# Designing a minibinder against AcuB

The target is the acetoin utilization protein AcuB from Gammaproteobacteria.

Target sequence: MIVANIMTKKVHTVAPEEKLSELRAIFSQVNYRHLLVEENDKLIGVVSDRDVLAHLSPFIDTGSERASDRSLLELRVREIMSNKLVTIDSGTLIDSASILLLENHISCLPVVDAEMAIEGVISWKDILQYHVYGVDTTLQGSPF

Starting binder: QSSSISKRMRKIKKAGKRVLKLADKLDEKGYHYDIEMQEFLEKSFQILIRMFLALRAEARAAQ

Predicted starting complex, target first:
């Protein structure tokens, strides 16, 4: 079973010049926790809701907020995104993708072609769904 | 021994279903739900996926 069979194909992307405030707004309205950063039709980064939270002051939107706290919302995606990409192709085995996530301590894998064009994304939830609801060939014995 | 593996697989699948159901409920609440619950959920995913990989490897070794 390969990642193409289970990956999320409709991926929300953002441009590297978009601001942290825009990311916060996007994450407030959606149920996914990662955005892929795309420039010139190529993947260049990944940003998570946790990355957004890590770059916010705890005083934003409080009575203790200062102008310096507010300026954090003007940070650009390229300044907060992960610049060390771990990617796979769509033909990667799901078990290999699982090991790669575990070994690199990451929470999603962009799926790209040879040109770094985005084909999809695979998350812990996608992989767990495969393990829980997928056909268990180990318990079925031989491949027929 | 493969009967024991099958029983453990069923238990792990049941736990996985519970975690997936929790994930769906948290997704319905939007961006302002508890970040600590998100981290718990992600760790639960990782633990269960490690258990699935280990149990499948154990099953292959038993063949």
């Amino acid at each position: 079973m390969i990642v193409a069979n289970i990956m999320t194909k409709k991926v929300h992307t953002v441009a590297p010049e978009e601001k942290l405030s825009e990311l916060r707004a996007i994450f407030s309205q959606v149920n996914y926790r990662h955005l892929l950063v795309e420039e010139n039709d190529k993947l260049i980064g990944v940003v998570s809701d946790r990355d957004v939270l890590a770059h916010l002051s705890p005083f934003i939107d409080t009575g203790s907020e200062r102008a310096s706290d507010r300026s954090l919302l003007e940070l650009r995606v390229r300044e907060i995104m992960s610049n060390k990409l771990v990617t796979i192709d769509s033909g990667t085995l799901i078990d290999s993708a699982s090991i790669l996530l575990l070994e690199n301590h990451i929470s999603c894998l962009p799926v790209v072609d040879a040109e770094m064009a985005i084909e999809g994304v695979i998350s812990w939830k996608d992989i767990l769904q495969y393990h829980v609801y997928g056909v268990d060939t180990t318990l079925q014995g031989s491949p027929f | 021994q493969s009967s024991s593996i099958s029983k453990r697989m069923r238990k792990i699948k049941k736990a996985g279903k519970r975690v997936l159901k929790l994930a769906d409920k948290l997704d319905e609440k939007g961006y302002h739900y508890d970040i600590e619950m998100q981290e718990f959920l992600e760790k639960s995913f990782q633990i269960l996926i490690r258990m699935f990989l280990a149990l499948r490897a154990e099953a292959r070794a038993a063949q």

All structures and binding effects described here are computed, not measured.

## Round 1: M9L and H32A

Q: What happens with M9L in the binder's first helix and H32A in its loop?

A: Predicted binding is unchanged. Position 9 trades contact with target L139 for a brush against D136, while position 32 has no lasting partner either way. The starting binder remains the template for further swaps.

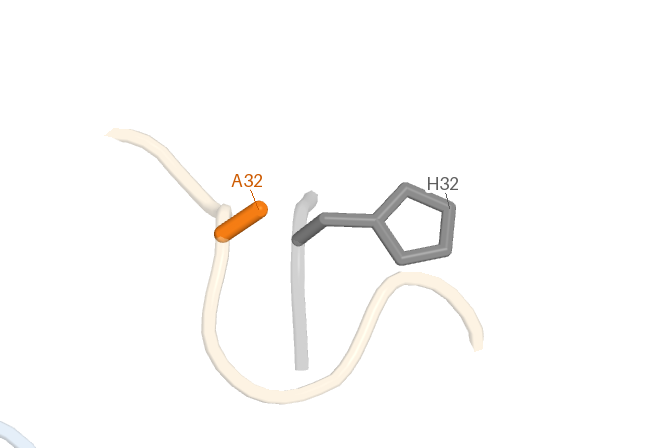
H32A is shown with no target residue near enough to draw; close-ups color old side chains gray, new ones orange and target residues blue. Throughout, dashed lines are the polar contacts of just the one model drawn; some don't hold up in repeat predictions, and the text doesn't count them.

## Round 2: A23L and Y33H

Q: How do A23L in the first helix and Y33H in the loop fare?

A: Computed binding holds level, so the template stays. The larger L23 rests against target K125, but binder F45 loses that same contact. Neither tyrosine nor histidine at 33 engages the target.

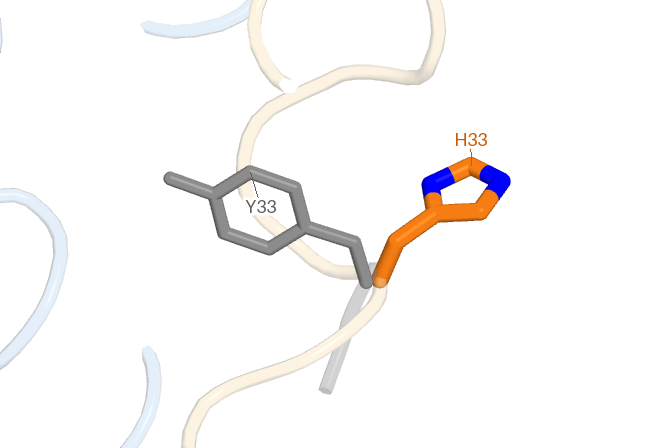
Y33H is shown with the old binder overlaid on the new pose and no target residue in range.

## Round 3: L20F and L48A

Q: What about L20F in the first helix with L48A in the second?

A: The design is predicted to bind far worse, and both swaps are dropped. F20 keeps target Q129 and Y133 and gains K125, but leaves L128 and V132. The small A48 only grazes target L128. Uncovering this hydrophobic patch from two sides may explain the loss.

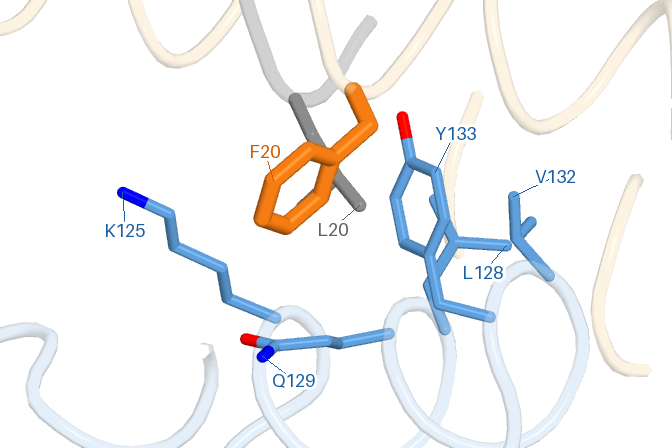
L20F is shown with target K125, L128, Q129, V132 and Y133.

## Round 4: M9L, K13L and D27E

Q: Do M9L, K13L and D27E, all in the first helix, make a difference?

A: Predicted binding is essentially unchanged, as is the template. L9 meets target F144, and L13 sits against V132, which lysine only skimmed. E27 preserves aspartate's contact with target N31 and salt bridge to K125.

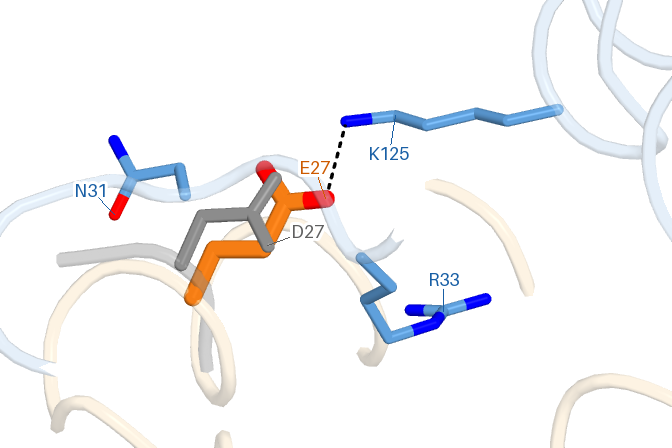
D27E is shown with target N31, R33 and K125.

## Round 5: Y33H, I35F and F45M

Q: What comes of Y33H in the loop with I35F and F45M in the second helix?

A: Predicted binding is improved, and this becomes the template. Unlike the idle tyrosine, H33 hydrogen-bonds to target D49 and the backbone of F27 and V30, and lies against F27 and R33. F35 extends isoleucine's contact with target L53 to D49 and R50. M45 retains target W124, K125 and L128. Binder D27 and E42 lose their salt bridges.

Histidine can both donate and accept hydrogen bonds, which suits this polar site. Yet it made none with the target in round 2, so its companion swaps may help position it.

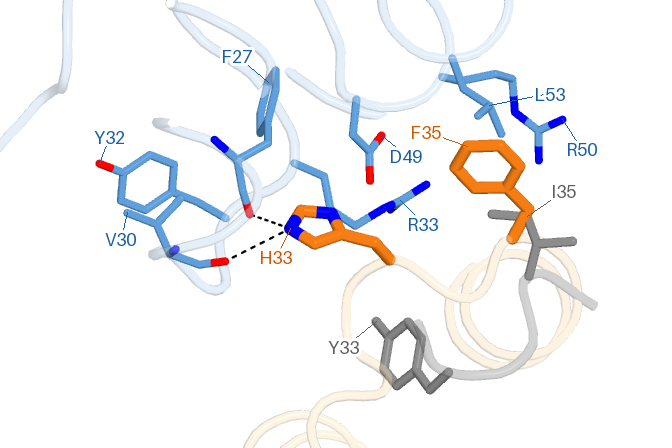
Y33H and I35F are shown with target F27, V30, Y32, R33, D49, R50 and L53, the old binder overlaid on the new pose.

## Round 6: H32A and L53M

Q: Where does H32A in the loop with L53M in the second helix lead?

A: Computed binding goes up, and both swaps join the template. A32 keeps contact with target N31 but gives up histidine's hydrogen bond to the V30 backbone. M53 reaches target D95 and S98, where leucine in the previous template met only D95. Binder Q38 gains a hydrogen bond to target R33, and binder R56 to the H131 backbone. Methionine's flexible reach may help, though neither swap is tested alone.

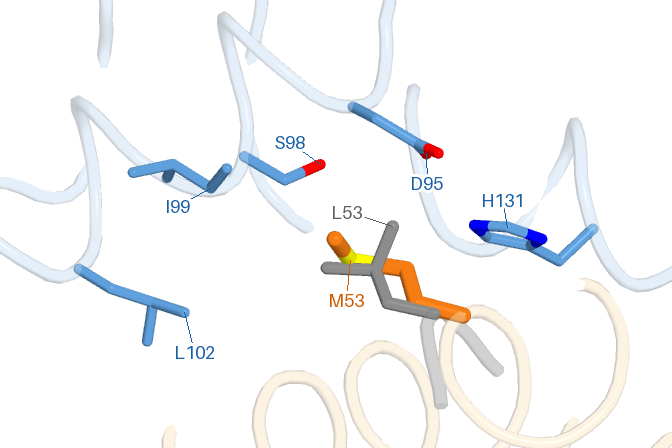
L53M is shown with target D95, S98, I99, L102 and H131.

## Round 7: L20R and E42D

Q: What follows from L20R in the first helix and E42D in the second?

A: The calculation has no clear preference, and the template stands. R20 exchanges leucine's broad contact, from target K125 to Y133, for a hydrogen bond to Q129. D42 stays against target W124 and replaces a hydrogen bond to S107 with a salt bridge to R33. The polar gains may offset the lost packing.

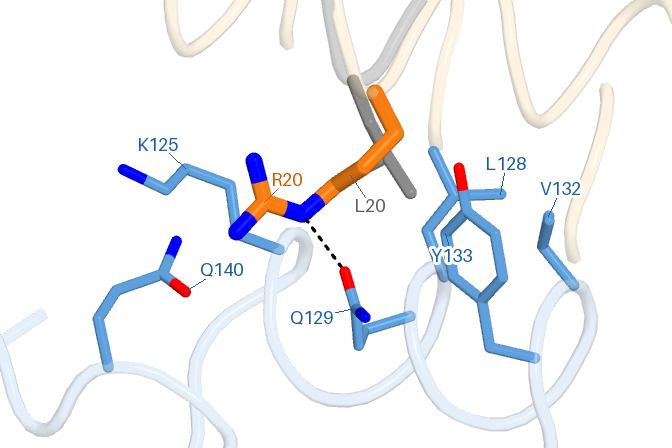
L20R is shown with target K125, L128, Q129, V132, Y133 and Q140.

## Round 8: S6K and E42D

Q: And if E42D is paired with S6K, early in the first helix?

A: Predicted binding is again unchanged, and neither swap is kept. Position 6 stays clear of the target, and D42 repeats its switch from target S107 to R33. Either acid seems to find a partner.

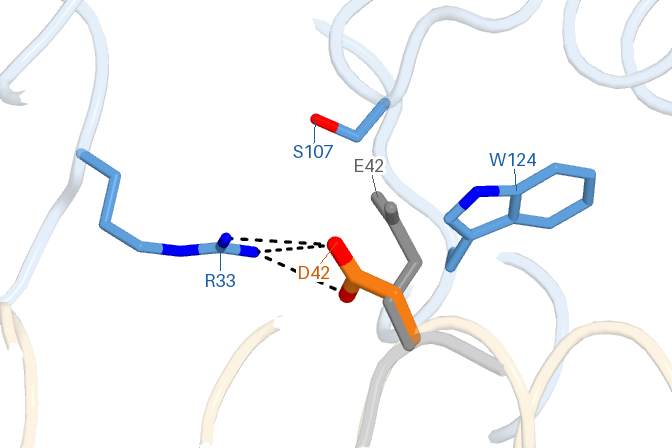
E42D is shown with target R33, S107 and W124.

## Round 9: M9I and I49Y

Q: How does the binder take M9I in the first helix and I49Y in the second?

A: Predicted binding is reduced, so the template stays. I9 touches target L139, where methionine now has no partner. Y49 keeps target W124 and H131 but leaves I127 and L128 for S98 and L102, and binder F52 also loses L128. Tyrosine may be too bulky for isoleucine's hydrophobic niche.

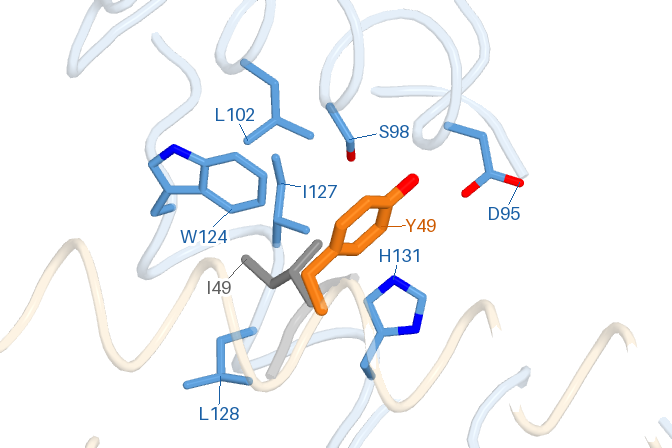
I49Y is shown with target D95, S98, L102, W124, I127, L128 and H131.

## Round 10: E42A, L48Y and M53A

Q: What do E42A, L48Y and M53A do along the second helix?

A: They are predicted to diminish binding and are discarded. A42 loses target S107 and W124, A53 loses D95 and S98, and Y48 hardly reaches L128. The alanines are probably too short, but the blame cannot be divided.

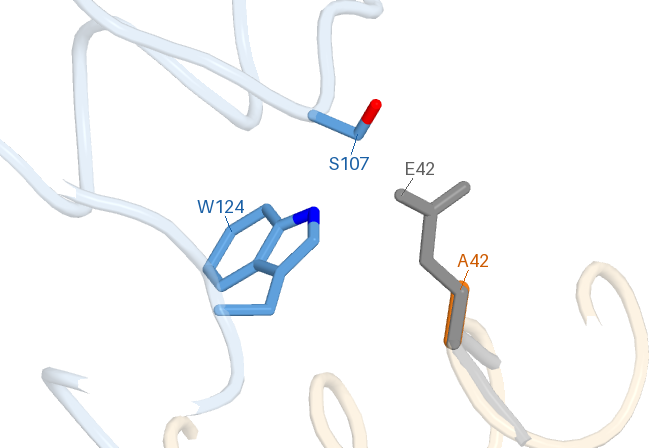
E42A is shown with target S107 and W124.

## Round 11: K13E and R60L

Q: What is the effect of K13E in the first helix and R60L late in the second?

A: Computed binding goes down, and the template is retained. E13 meets target V135 instead of skimming H131 and V132, while position 60 makes no lasting contact. The distant binder H33 loses its hydrogen bond to target V30. Local contacts do not explain the drop.

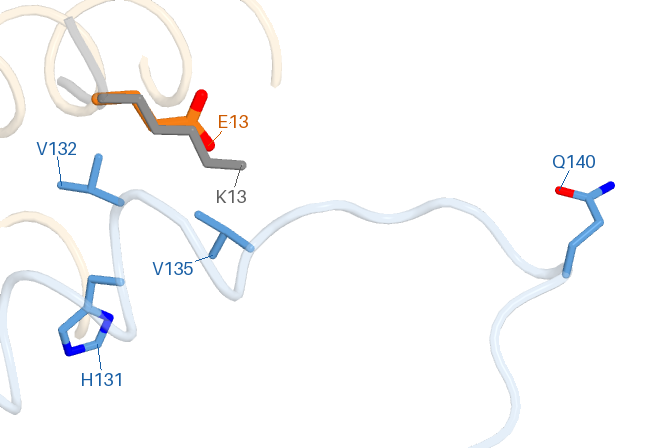
K13E is shown with target H131, V132, V135 and Q140.

## Round 12: G16K, M53Q and R56Y

Q: What about G16K in the first helix with M53Q and R56Y in the second?

A: The trio is strongly disfavored by the calculation and set aside. No reliable binding arrangement emerges, so new contacts cannot be read. In the template, G16 lies close to target L128 and V132, M53 touches D95 and S98, and R56 hydrogen-bonds to H131. Crowding by lysine or the loss of those bonds could contribute.

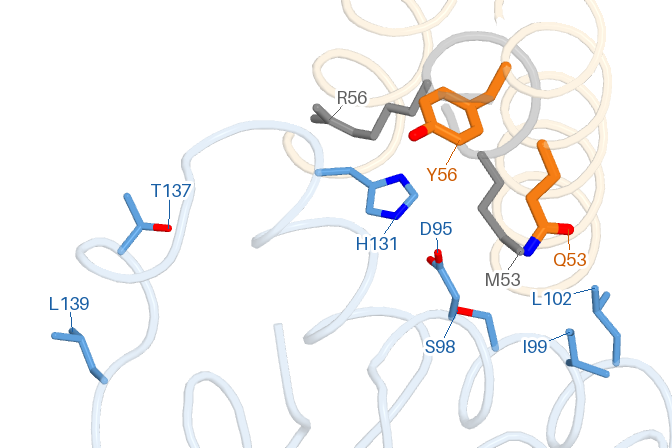
M53Q and R56Y are shown with target D95, S98, I99, L102, H131, T137 and L139.

## Round 13: S6W and K17I

Q: Do S6W and K17I in the first helix shift anything?

A: Predicted binding stays about the same, and the template carries on. Position 6 still misses the target. I17 lies against target V132 and Y133 as lysine does, suggesting that this contact uses hydrocarbon more than charge.

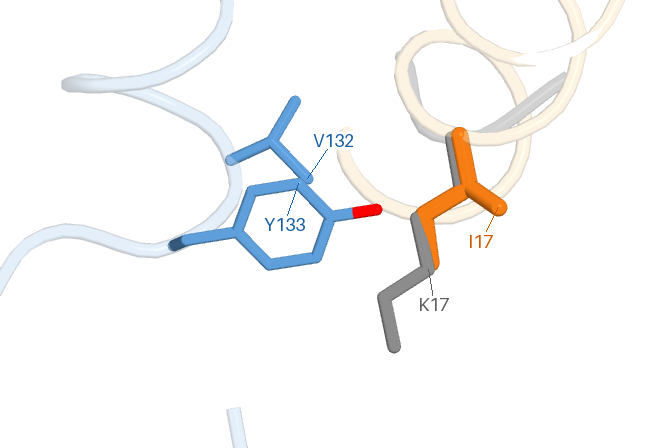
K17I is shown with target V132 and Y133.

## Round 14: E42D and L48K

Q: How does E42D fare beside L48K in the second helix?

A: Computed binding holds steady, so neither is adopted. D42 again pairs with target R33, while K48 keeps only slight contact with L128. Leucine at 48 thus seems dispensable here, and its loss alone may not explain rounds 3 and 10.

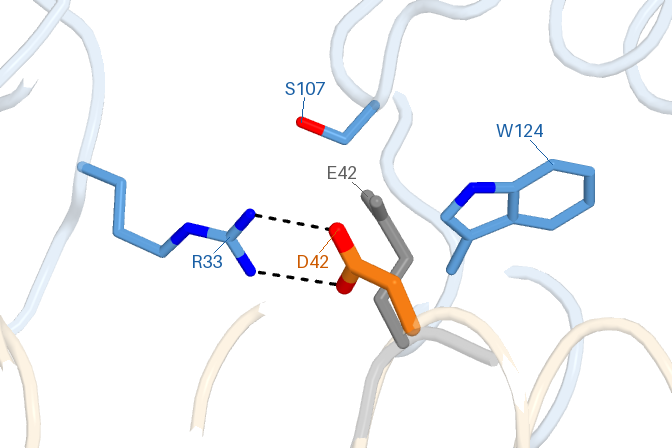
E42D is shown with target R33, S107 and W124.

## Round 15: D24S and M53D

Q: What results from D24S in the first helix and M53D in the second?

A: Predicted binding is greatly reduced, and the template stays. S24 makes a hydrogen bond to target K125 in place of a salt bridge. D53 replaces methionine's packing with a negative charge beside target D95. Repulsion is a plausible cause, though the weaker link to K125 may add to it.

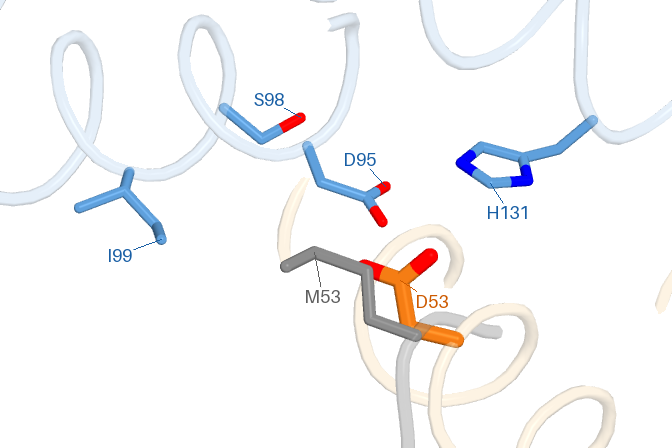
M53D is shown with target D95, S98, I99 and H131.

## Round 16: I5T, Q46Y and R56S

Q: What happens with I5T in the first helix and Q46Y and R56S in the second?

A: The design is predicted to bind worse and is not kept. Position 5 has no target partner either way, and Y46 retains glutamine's contacts with target L102 and W124. The short S56 loses arginine's hydrogen bonds to target H131, a likely cost, while binder Q38 and E42 also lose hydrogen bonds.

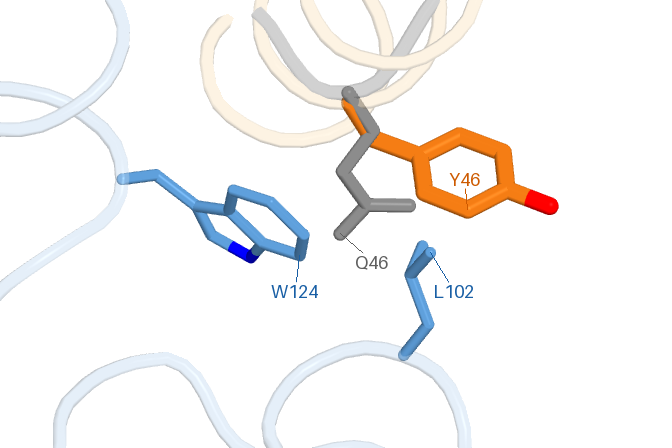
Q46Y is shown with target L102 and W124.

## What this target wants

The best design comes from round 6. It carries H32A, Y33H, I35F, F45M and L53M, and is predicted to bind far better than the start, with a confidently modelled interface.

Final binder: QSSSISKRMRKIKKAGKRVLKLADKLDEKGYAHDFEMQEFLEKSMQILIRMFMALRAEARAAQ

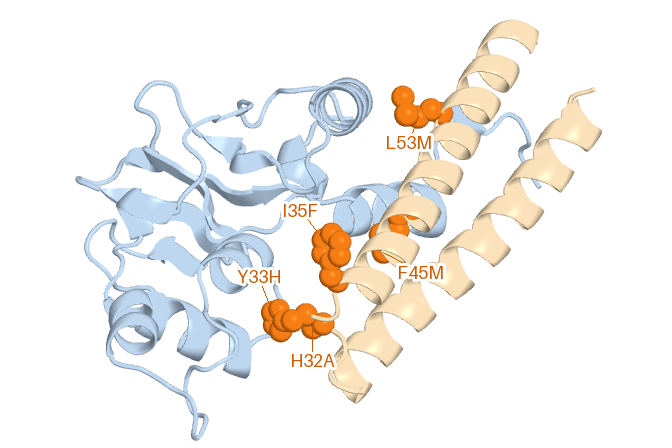
The final complex shows the target in pale blue, the binder in pale orange and the changed side chains as orange spheres.

The predictions favor hydrophobic binder residues, notably L20, M45, I49 and F52, over the target helix bearing W124, L128 and V132. At the loop end, they favor H33 hydrogen-bonding to target D49 and nearby backbone, flanked by A32 and F35. Toward the binder's C-terminus, they favor a flexible, uncharged M53 against target D95 and S98, and a long hydrogen-bond donor, R56, at target H131. Binder D24 complements target K125, and either acid serves at 42.

Binder positions 6, 9, 17 and 48 tolerate some change, as does 20 with arginine. Judging from combined swaps, the calculations caution against an acid facing target D95, an aromatic at binder 20 or 49, a long side chain at 16, and shortening 53 or 56.